# Nanobody edits at the interface with a bacterial DUF718 domain-containing protein

Target, a bacterial DUF718 domain-containing protein: MKYSNVVKFKIKESDYDSVVEKLSQPMNFDGLLYSFVIKTGKNTCCSVGIWESESHVINARPEMITFLDSIRDGLEVLSEELGVTDPVSGPIFYEYNA

Starting nanobody, numbered sequentially along the chain: EVQLVESGGGLVQPGGSLTLSCAASGFISGFDLMAWYRQAPGKKRELVAGIFSEGRTIYMDSVKGRFTISRDNAKNSVYLQMNSLRAEDTAVYYCAAWKDFFLGFGDKYTYWGQGTLVTVSS

Predicted structure:
């Protein structure tokens, strides 16, 4: 079953262009089928990944953490509990391709 | 502070067996997911097997039927029984645990052990 990981974050105003440039690079994770990042406000974004399976997302986690670390200093802390990212993930139970 | 400690690595002949163990210590309990990863020299770290708190398991294809993951929730421990070992299973094996599987990147939500070396050689 395909799986999605959705991550909300806020970019520091001073780092906006540099972080967006890094986010705009291809991420060649094994099992990543489709990915995009949307702008949801002035400096807020949401990253969406579509994966072949839950196992592929779990397998990619070390590389995903390495990428997050490369931009972490450019992200705002959202809260003490969340840190710099507000993620959600789950299996895709409905999909429609128009 | 949460610490994961692996044990059970060593040298074994092809076709042999090993059991890896990982115990979590500290004031934390209730990991949603515990898993084993491995990293061979010159290769990226890859998932070997994982087990959720309710008992659901996942395995990479190359180890299905040979490796069995299990966990003891009361001890916050995870085990990997490795049978029919092959030279390509040679790697450092890392224990990992997720406090909340559906949240976060970064160290805040994932804990790692230091690794235990498994060498499969004649």
């Amino acid at each position: 079953m395909k799986y999605s990981n959705v991550v909300k974050f806020k970019i520091k105003e001073s780092d906006y262009d540099s972080v967006v440039e890094k986010l705009s690079q291809p991420m060649n994770f094994d099992g990543l089928l489709y990915s995009f990042v949307i702008k949801t406000g002035k400096n807020t974004c949401c990253s969406v990944g579509i994966w072949e399976s839950e196992s592929h997302v779990i397998n990619a986690r070390p590389e995903m953490i390495t990428f997050l670390d490369s931009i972490r200093d450019g992200l705002e802390v959202l809260s003490e509990e969340l840190g710099v990212t507000d993620p959600v993930s789950g299996p895709i139970f409905y999909e429609y391709n128009a | 502070e949460v610490q994961l400690v692996e044990s059970g690595g060593g040298l074994v002949q092809p076709g042999g067996s090993l059991t890896l163990s990982c115990a979590a210590s500290g004031f934390i309990s209730g990991f949603d997911l515990m898993a084993w990863y491995r990293q061979a020299p010159g290769k990226k770290r890859e998932l070997v097997a994982g087990i959720f708190s309710e008992g659901r398991t996942i395995y990479m294809d190359s180890v299905k039927g040979r490796f069995t993951i299990s966990r003891d929730n009361a001890k916050n421990s995870v085990y990997l029984q490795m049978n029919s070992l092959r030279a390509e299973d040679t790697a450092v094996y890392y224990c990992a645990a997720w406090k909340d599987f559906f949240l976060g990147f970064g160290d805040k939500y994932t804990y790692w052990g230091q690794g235990t070396l498994v060498t499969v050689s004649s």

None of these binders has been made or assayed; all structures and binding effects are computed predictions.

## CDR3 along the target's helical face and E80–L82 loop

The first trial makes T110D in the binder's CDR3, and the variant's predicted binding outperforms that of the starting design. T110 forms a hydrogen bond with target R61, a helix residue, whereas D110 rests against that arginine and forms a salt bridge with it. The gain plausibly comes from giving the positive guanidinium group a negative partner in place of a neutral hydroxyl. T110D is carried forward as the current lead.

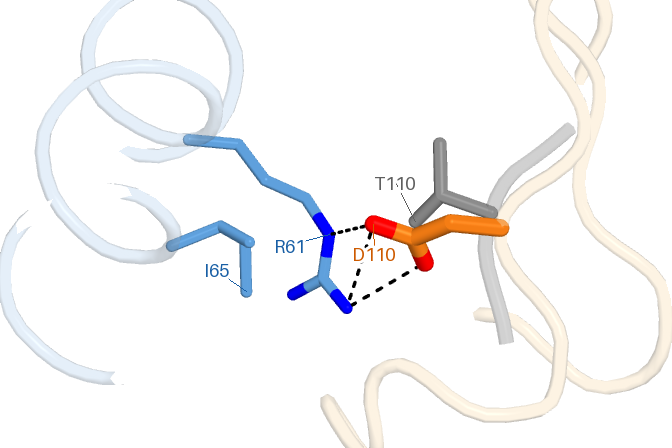
T110D beside target R61 and I65, with the old side chain in gray, the new one in orange and target residues in blue. Only one of the repeated predictions is pictured each time, with dashes for its possible hydrogen bonds; the discussion ignores those that don't recur across predictions.

The D110Q variant is expected to lose affinity relative to the current lead. Glutamine gives up both the salt bridge and the packing with target R61 and lies against target I65 instead. A longer, neutral side chain touching a hydrophobic neighbor apparently cannot replace the charge pair, and D110 stays.

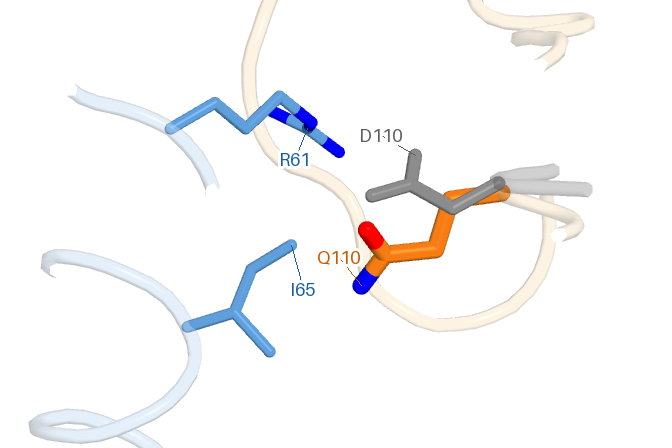
D110Q, shown with target R61 and I65.

Following F102T/D107Y, the modelled complex is about as stable as that of the current lead. In CDR3, F102 only grazes target Y3 and S89, and T102 is similarly marginal at V88 and S89. Binder D107 forms a salt bridge with target R72 but sits near the like-charged D69, while Y107 loses the bridge and packs against D69. Binder I58 also gains contact with target S55. Lost attraction and relieved repulsion may cancel, although the paired edits cannot be separated. Neither is kept.

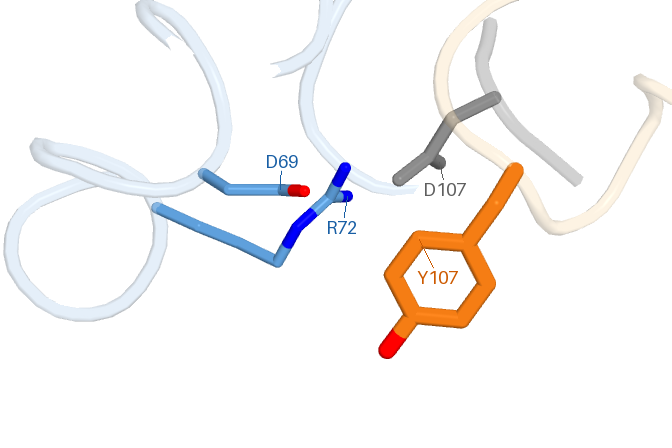
D107Y near target D69 and R72, with the old binder superposed on the new pose.

With D110N, predicted binding falls short of the current lead. Like glutamine, asparagine leaves target R61 for I65. Because it is nearly the size and shape of aspartate, this trial points to the missing charge as the likely cause, and the edit is dropped.

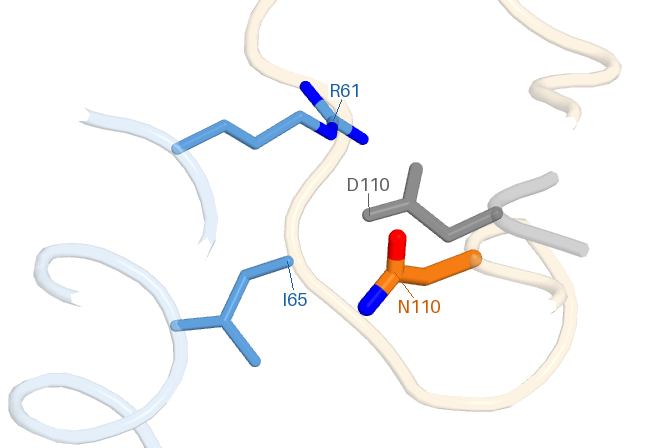
D110N alongside target R61 and I65.

The K108R variant is predicted to keep roughly the affinity of the current lead. In CDR3, K108 lies against E81 in a target loop and donates a hydrogen bond to the backbone of target E80. Arginine preserves the positive charge and the E81 contact but not the hydrogen bond, which suggests that this bond contributes little or is readily compensated. K108 is retained.

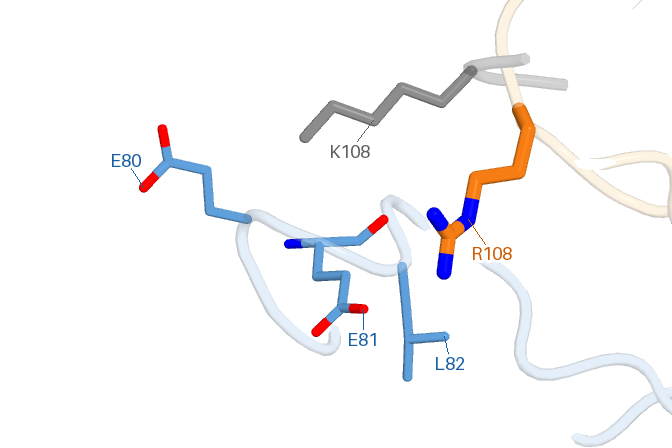
K108R next to target E80, E81 and L82.

After D110G, the complex is computed to be less stable than with the current lead. Glycine has no side chain to offer target R61 and makes no persistent target contact. Binder F105 picks up a contact with target T85, which seems insufficient to offset the lost salt bridge. The edit is not adopted.

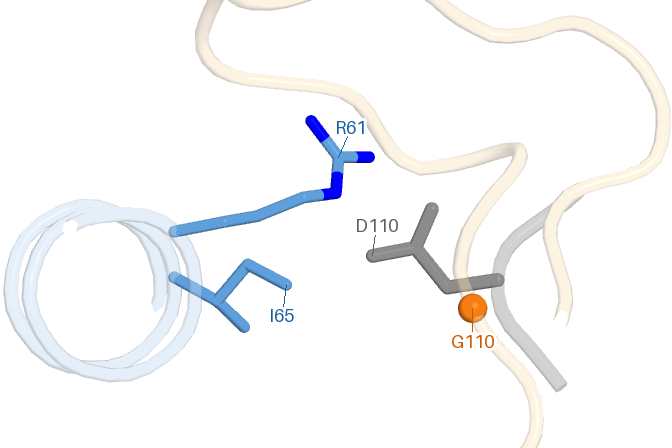
The site of D110G, with target R61 and I65.

## CDR1 and CDR3 around target I58, R61 and the neighboring strands

In predicted binding, the W98D variant underperforms the current lead. CDR3 residue W98 packs against target R61, and D98 replaces that contact with a salt bridge, but binder D110 then loses its own bridge and packing with R61. Binder K108 trades its hydrogen bond to target E80 for a backbone bond to R61, and binder D107 gains contacts with target L68 and R72. The new carboxylate appears to compete with D110 while sacrificing an aromatic surface well suited to arginine. W98 stays.

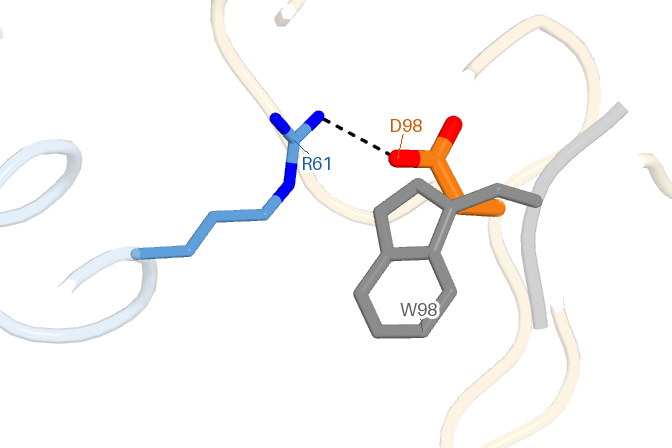
W98D and target R61.

The L103M variant is expected to have about the same affinity as the current lead. Leucine and methionine at this CDR3 position each just brush target P87. Exchanging hydrophobic side chains of similar size probably matters little at so slight a contact, and L103 is kept.

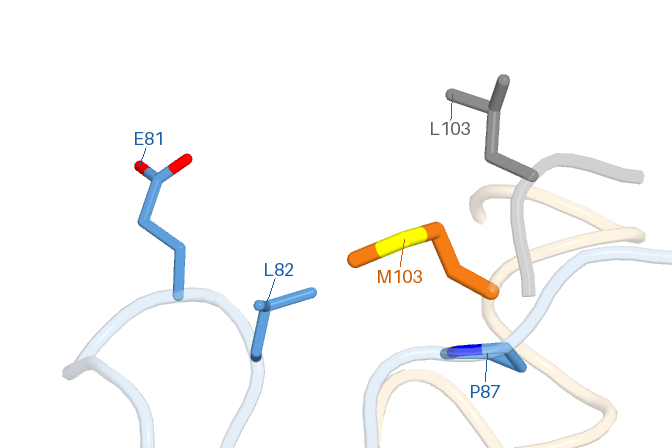
L103M near target E81, L82 and P87, with the old binder overlaid on the new pose.

Following L33F in CDR1, the predicted stability of the complex is essentially that of the current lead. Both side chains sit against target I58, so this hydrophobic contact seems to accept either an aliphatic or an aromatic partner. New contacts of binder W98 with target I58 and binder F101 with target E54 bring no clear benefit, and the edit is set aside.

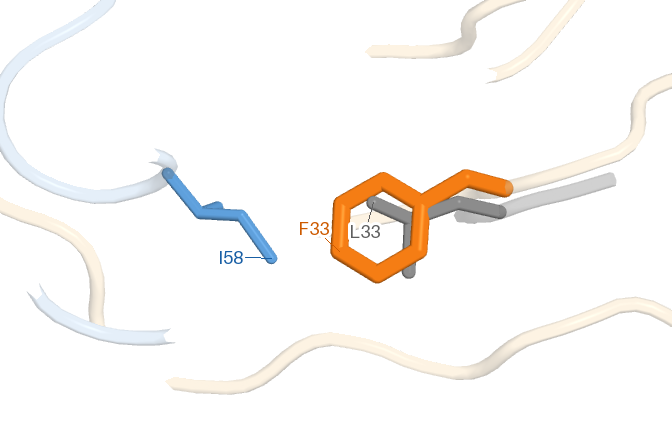
L33F beside target I58.

The G104W variant's modelled binding parallels that of the current lead. G104 in CDR3 scarcely reaches target P87, whereas tryptophan packs against target I58 and R61 and makes a backbone hydrogen bond to R61. Binder W98 and D110, however, stop packing on that arginine. The large ring may simply take over surface that its neighbors already covered, and it is not carried forward.

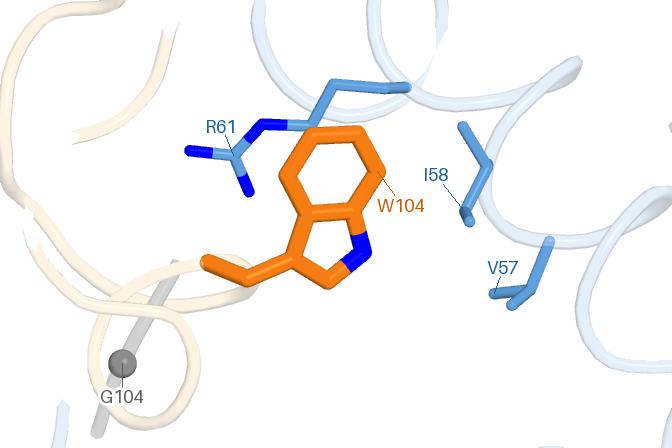
G104W with target V57, I58 and R61, the old binder being superposed on the new pose.

The W98E/F105W variant is predicted to bind more weakly than the current lead. E98 exchanges the tryptophan's packing on target R61 for a salt bridge. In this comparison, CDR3 residue F105 contacts target N5, V57 and R61, with a backbone hydrogen bond to R61, while W105 lies among target V7, F9, L23, M27, V37, S47 and F67. Binder K108 also loses its bond to target E80. The new, largely hydrophobic surroundings look favorable, so contacts alone do not explain the loss, and either edit could be responsible. Both are discarded.

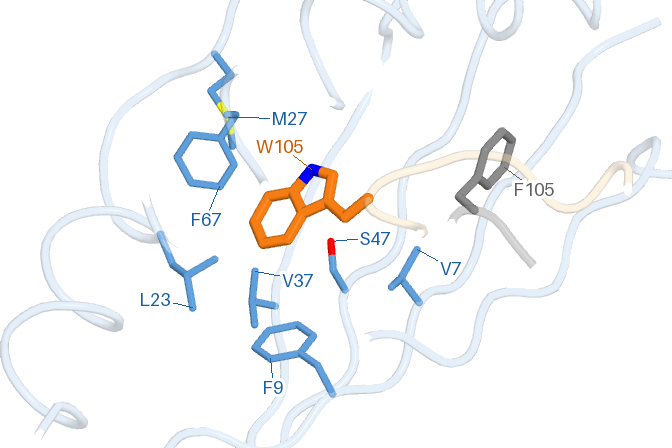
F105W among target V7, F9, L23, M27, V37, S47 and F67, with the old binder overlaid on the new pose.

With Y109L, the computed complex is about as stable as that of the current lead. The CDR3 tyrosine makes only glancing contact with target E81 here, and leucine makes no lasting target contact. Binder D110 loses its packing on target R61 but keeps the salt bridge. The tyrosine appears to contribute little, and the current lead is unchanged.

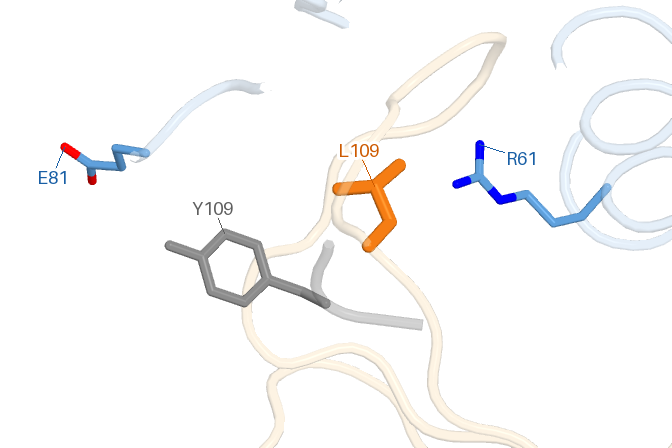
Y109L, shown with target R61 and E81.

The F102N/G104V variant surpasses the current lead in predicted binding. Where F102 only skims the target strand residues Y3 and S89, N102 hydrogen-bonds to both, packs against S89 and pairs with it backbone to backbone. V104 replaces the glycine's faint contact with target P87 by a backbone hydrogen bond to R61. Elsewhere, binder I58, F101 and F105 gain packing on target S55, R61 and I65, respectively, while binder D110 keeps only its salt bridge to R61.

A small amide probably suits the hydroxyl groups of target Y3 and S89 better than a phenyl ring does, and valine may stiffen the binder's loop, but this trial cannot divide the credit. Both edits join T110D in the current lead.

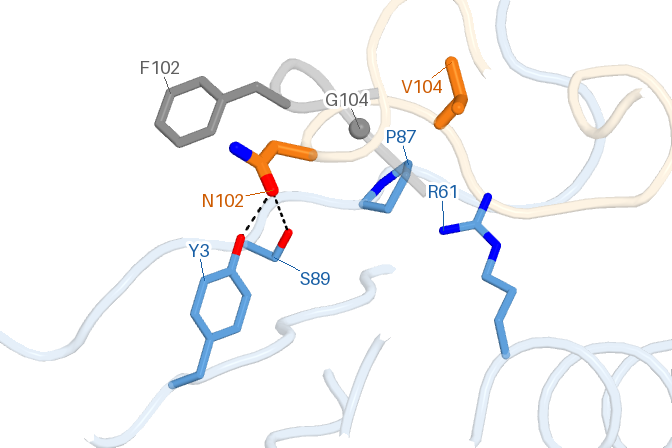
F102N/G104V with target Y3, R61, P87 and S89.

## The CDR3 contacts between helix and strand

The F101K/D107S variant is expected to lose a great deal of affinity relative to the current lead. Binder F101 covers target I58 and R61, whereas K101 finds no stable partner. S107 escapes the nearby charge of target D69 but forfeits the salt bridge to R72 and only brushes R61. Binder N102 also loses its hydrogen bonds to target Y3 and S89. Placing a positive charge where a ring lay against arginine is plausibly disruptive, though the effect of each edit is unresolved. Neither is kept.

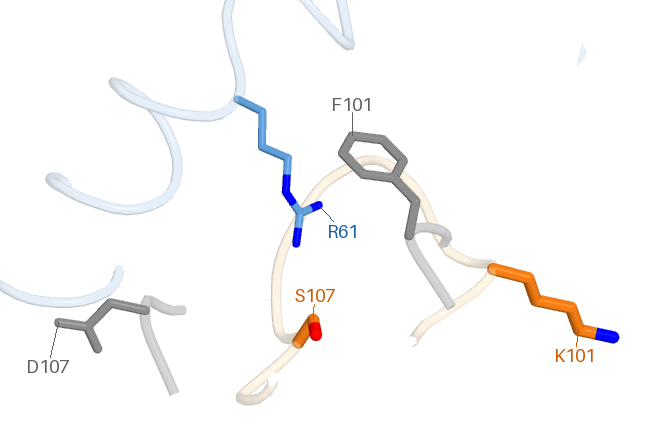
F101K/D107S around target R61, with the old binder superposed on the new pose.

Following F105W alone, the modelled complex is less stable than that of the current lead. F105 now nestles against target M64, I65, L68 and P87 and makes a backbone hydrogen bond to T85. Tryptophan retains M64 and P87 and reaches R61, but loses I65, L68 and the hydrogen bond. The larger indole seems to fit this hydrophobic patch less well, so F105 remains.

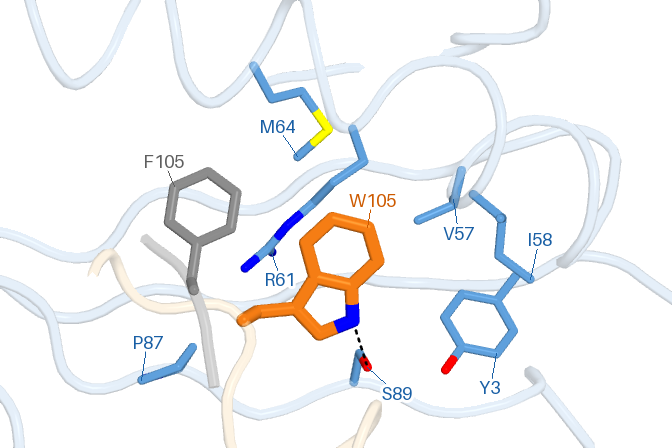
F105W amid target Y3, V57, I58, R61, M64, P87 and S89.

The predicted binding of F105E/Y109H trails that of the current lead. Of the phenylalanine's target contacts, E105 keeps only P87. H109 loses the hydrogen bond that Y109 makes here to the backbone of target E81, and binder N102 no longer packs on target S89. A carboxylate is a poor chemical match for a nonpolar patch, which offers a likely explanation, but a contribution from Y109H cannot be excluded. Both edits are dropped.

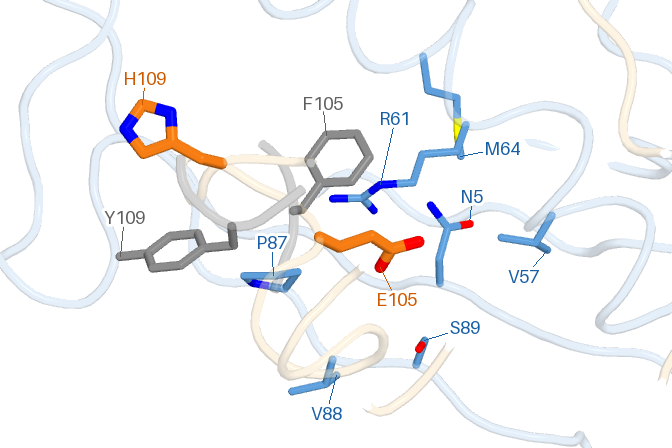
F105E/Y109H with target N5, V57, R61, M64, P87, V88 and S89.

The N102F variant is predicted to have lower affinity than the current lead. The restored phenylalanine sits at the fringe of target Y3 and S89 without the asparagine's hydrogen bonds, and binder F105 loses its hold on target I65, L68 and T85. Because V104 is still present, this trial supports a contribution from N102 itself, while leaving that of the valine open. N102 is retained.

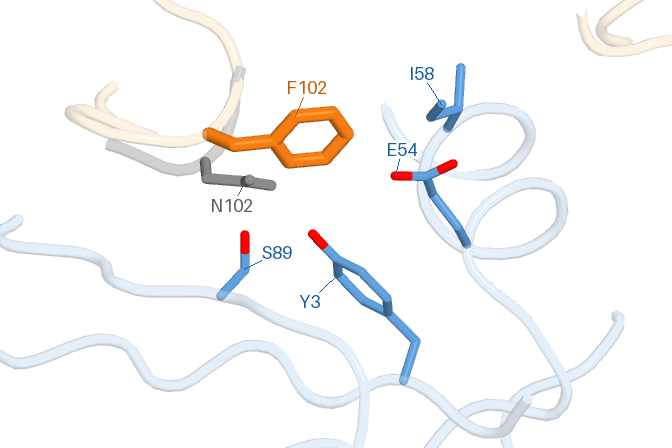
N102F near target Y3, E54, I58 and S89.

## CDR3 at target R61 and CDR2 at target E54

When D110N is made in the current lead, now carrying N102 and V104, the computed complex is far less stable. Asparagine still hydrogen-bonds to target R61 but cannot form the salt bridge. Binder F101 also loses contact with R61 and gains one with target E54, and binder N102 loses its bond to target Y3. The charge pair may therefore help to position the rest of CDR3, and D110 stays.

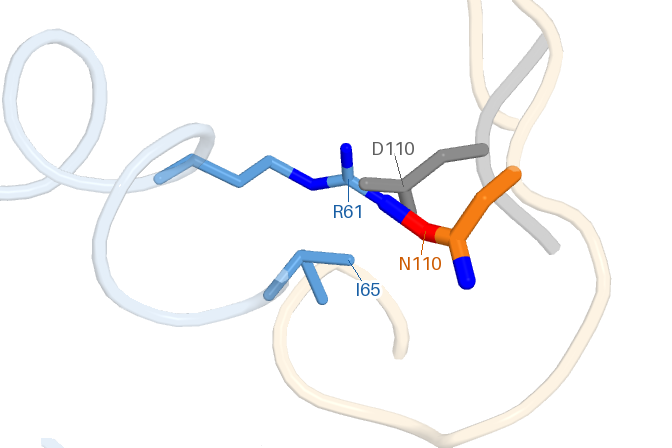
D110N in the design carrying N102 and V104, with target R61 and I65.

The R56L variant's predicted binding falls far below that of the current lead. R56, in the binder's CDR2, forms a salt bridge with target E54, whereas leucine makes no consistent target contact. The changes extend to CDR3, where F101 leaves target R61 and N102 loses hydrogen bonds to target Y3 and S89. This suggests that the bridge helps to set the orientation of the nanobody. The edit is not adopted.

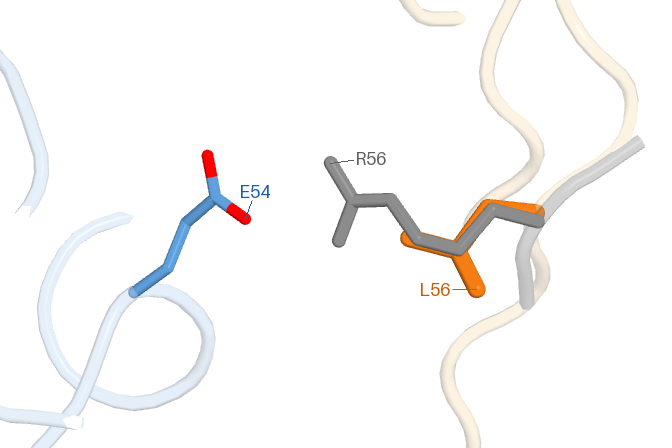
R56L beside target E54.

## The complete interface

The best design overall is F102N/G104V/T110D. Its interface is modelled with confidence, and it is predicted to bind far better than the starting nanobody.

Final sequence: EVQLVESGGGLVQPGGSLTLSCAASGFISGFDLMAWYRQAPGKKRELVAGIFSEGRTIYMDSVKGRFTISRDNAKNSVYLQMNSLRAEDTAVYYCAAWKDFNLVFGDKYDYWGQGTLVTVSS

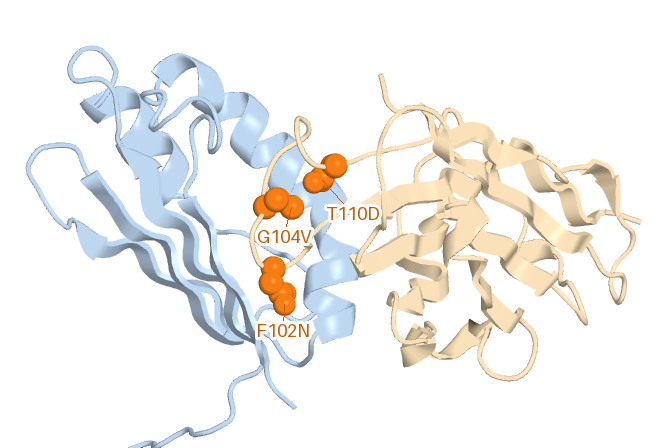
The final complex, with the target in pale blue, the binder in pale orange and the side chains that differ from the start as orange spheres.

The predictions favor a binder that matches the charges of the target's helical face, with aspartate at position 110 opposite target R61 and arginine at 56 opposite target E54. They also favor aromatic cover for R61, supplied by binder W98 and probably F101, although the latter is changed only in a paired edit. Toward the strands, the preferred residue at binder 102 is asparagine, which can hydrogen-bond to target Y3 and S89. It is accompanied by valine at 104, whose separate value is unknown. At binder 105, phenylalanine suits the hydrophobic patch of target M64, I65, L68 and P87. Binder framework residues Y37, K44, R45, L47 and W112 complete the modelled interface, but no trial probes them.

The substitutions tried singly at binder positions 33, 103, 108 and 109 leave predicted affinity about the same. The predictions disfavor a neutral residue at 110, leucine in place of the charge at 56, an acid at 98, phenylalanine at 102 and a bulkier ring at 105. Paired edits suggest, less firmly, avoiding lysine at 101 and glutamate at 105.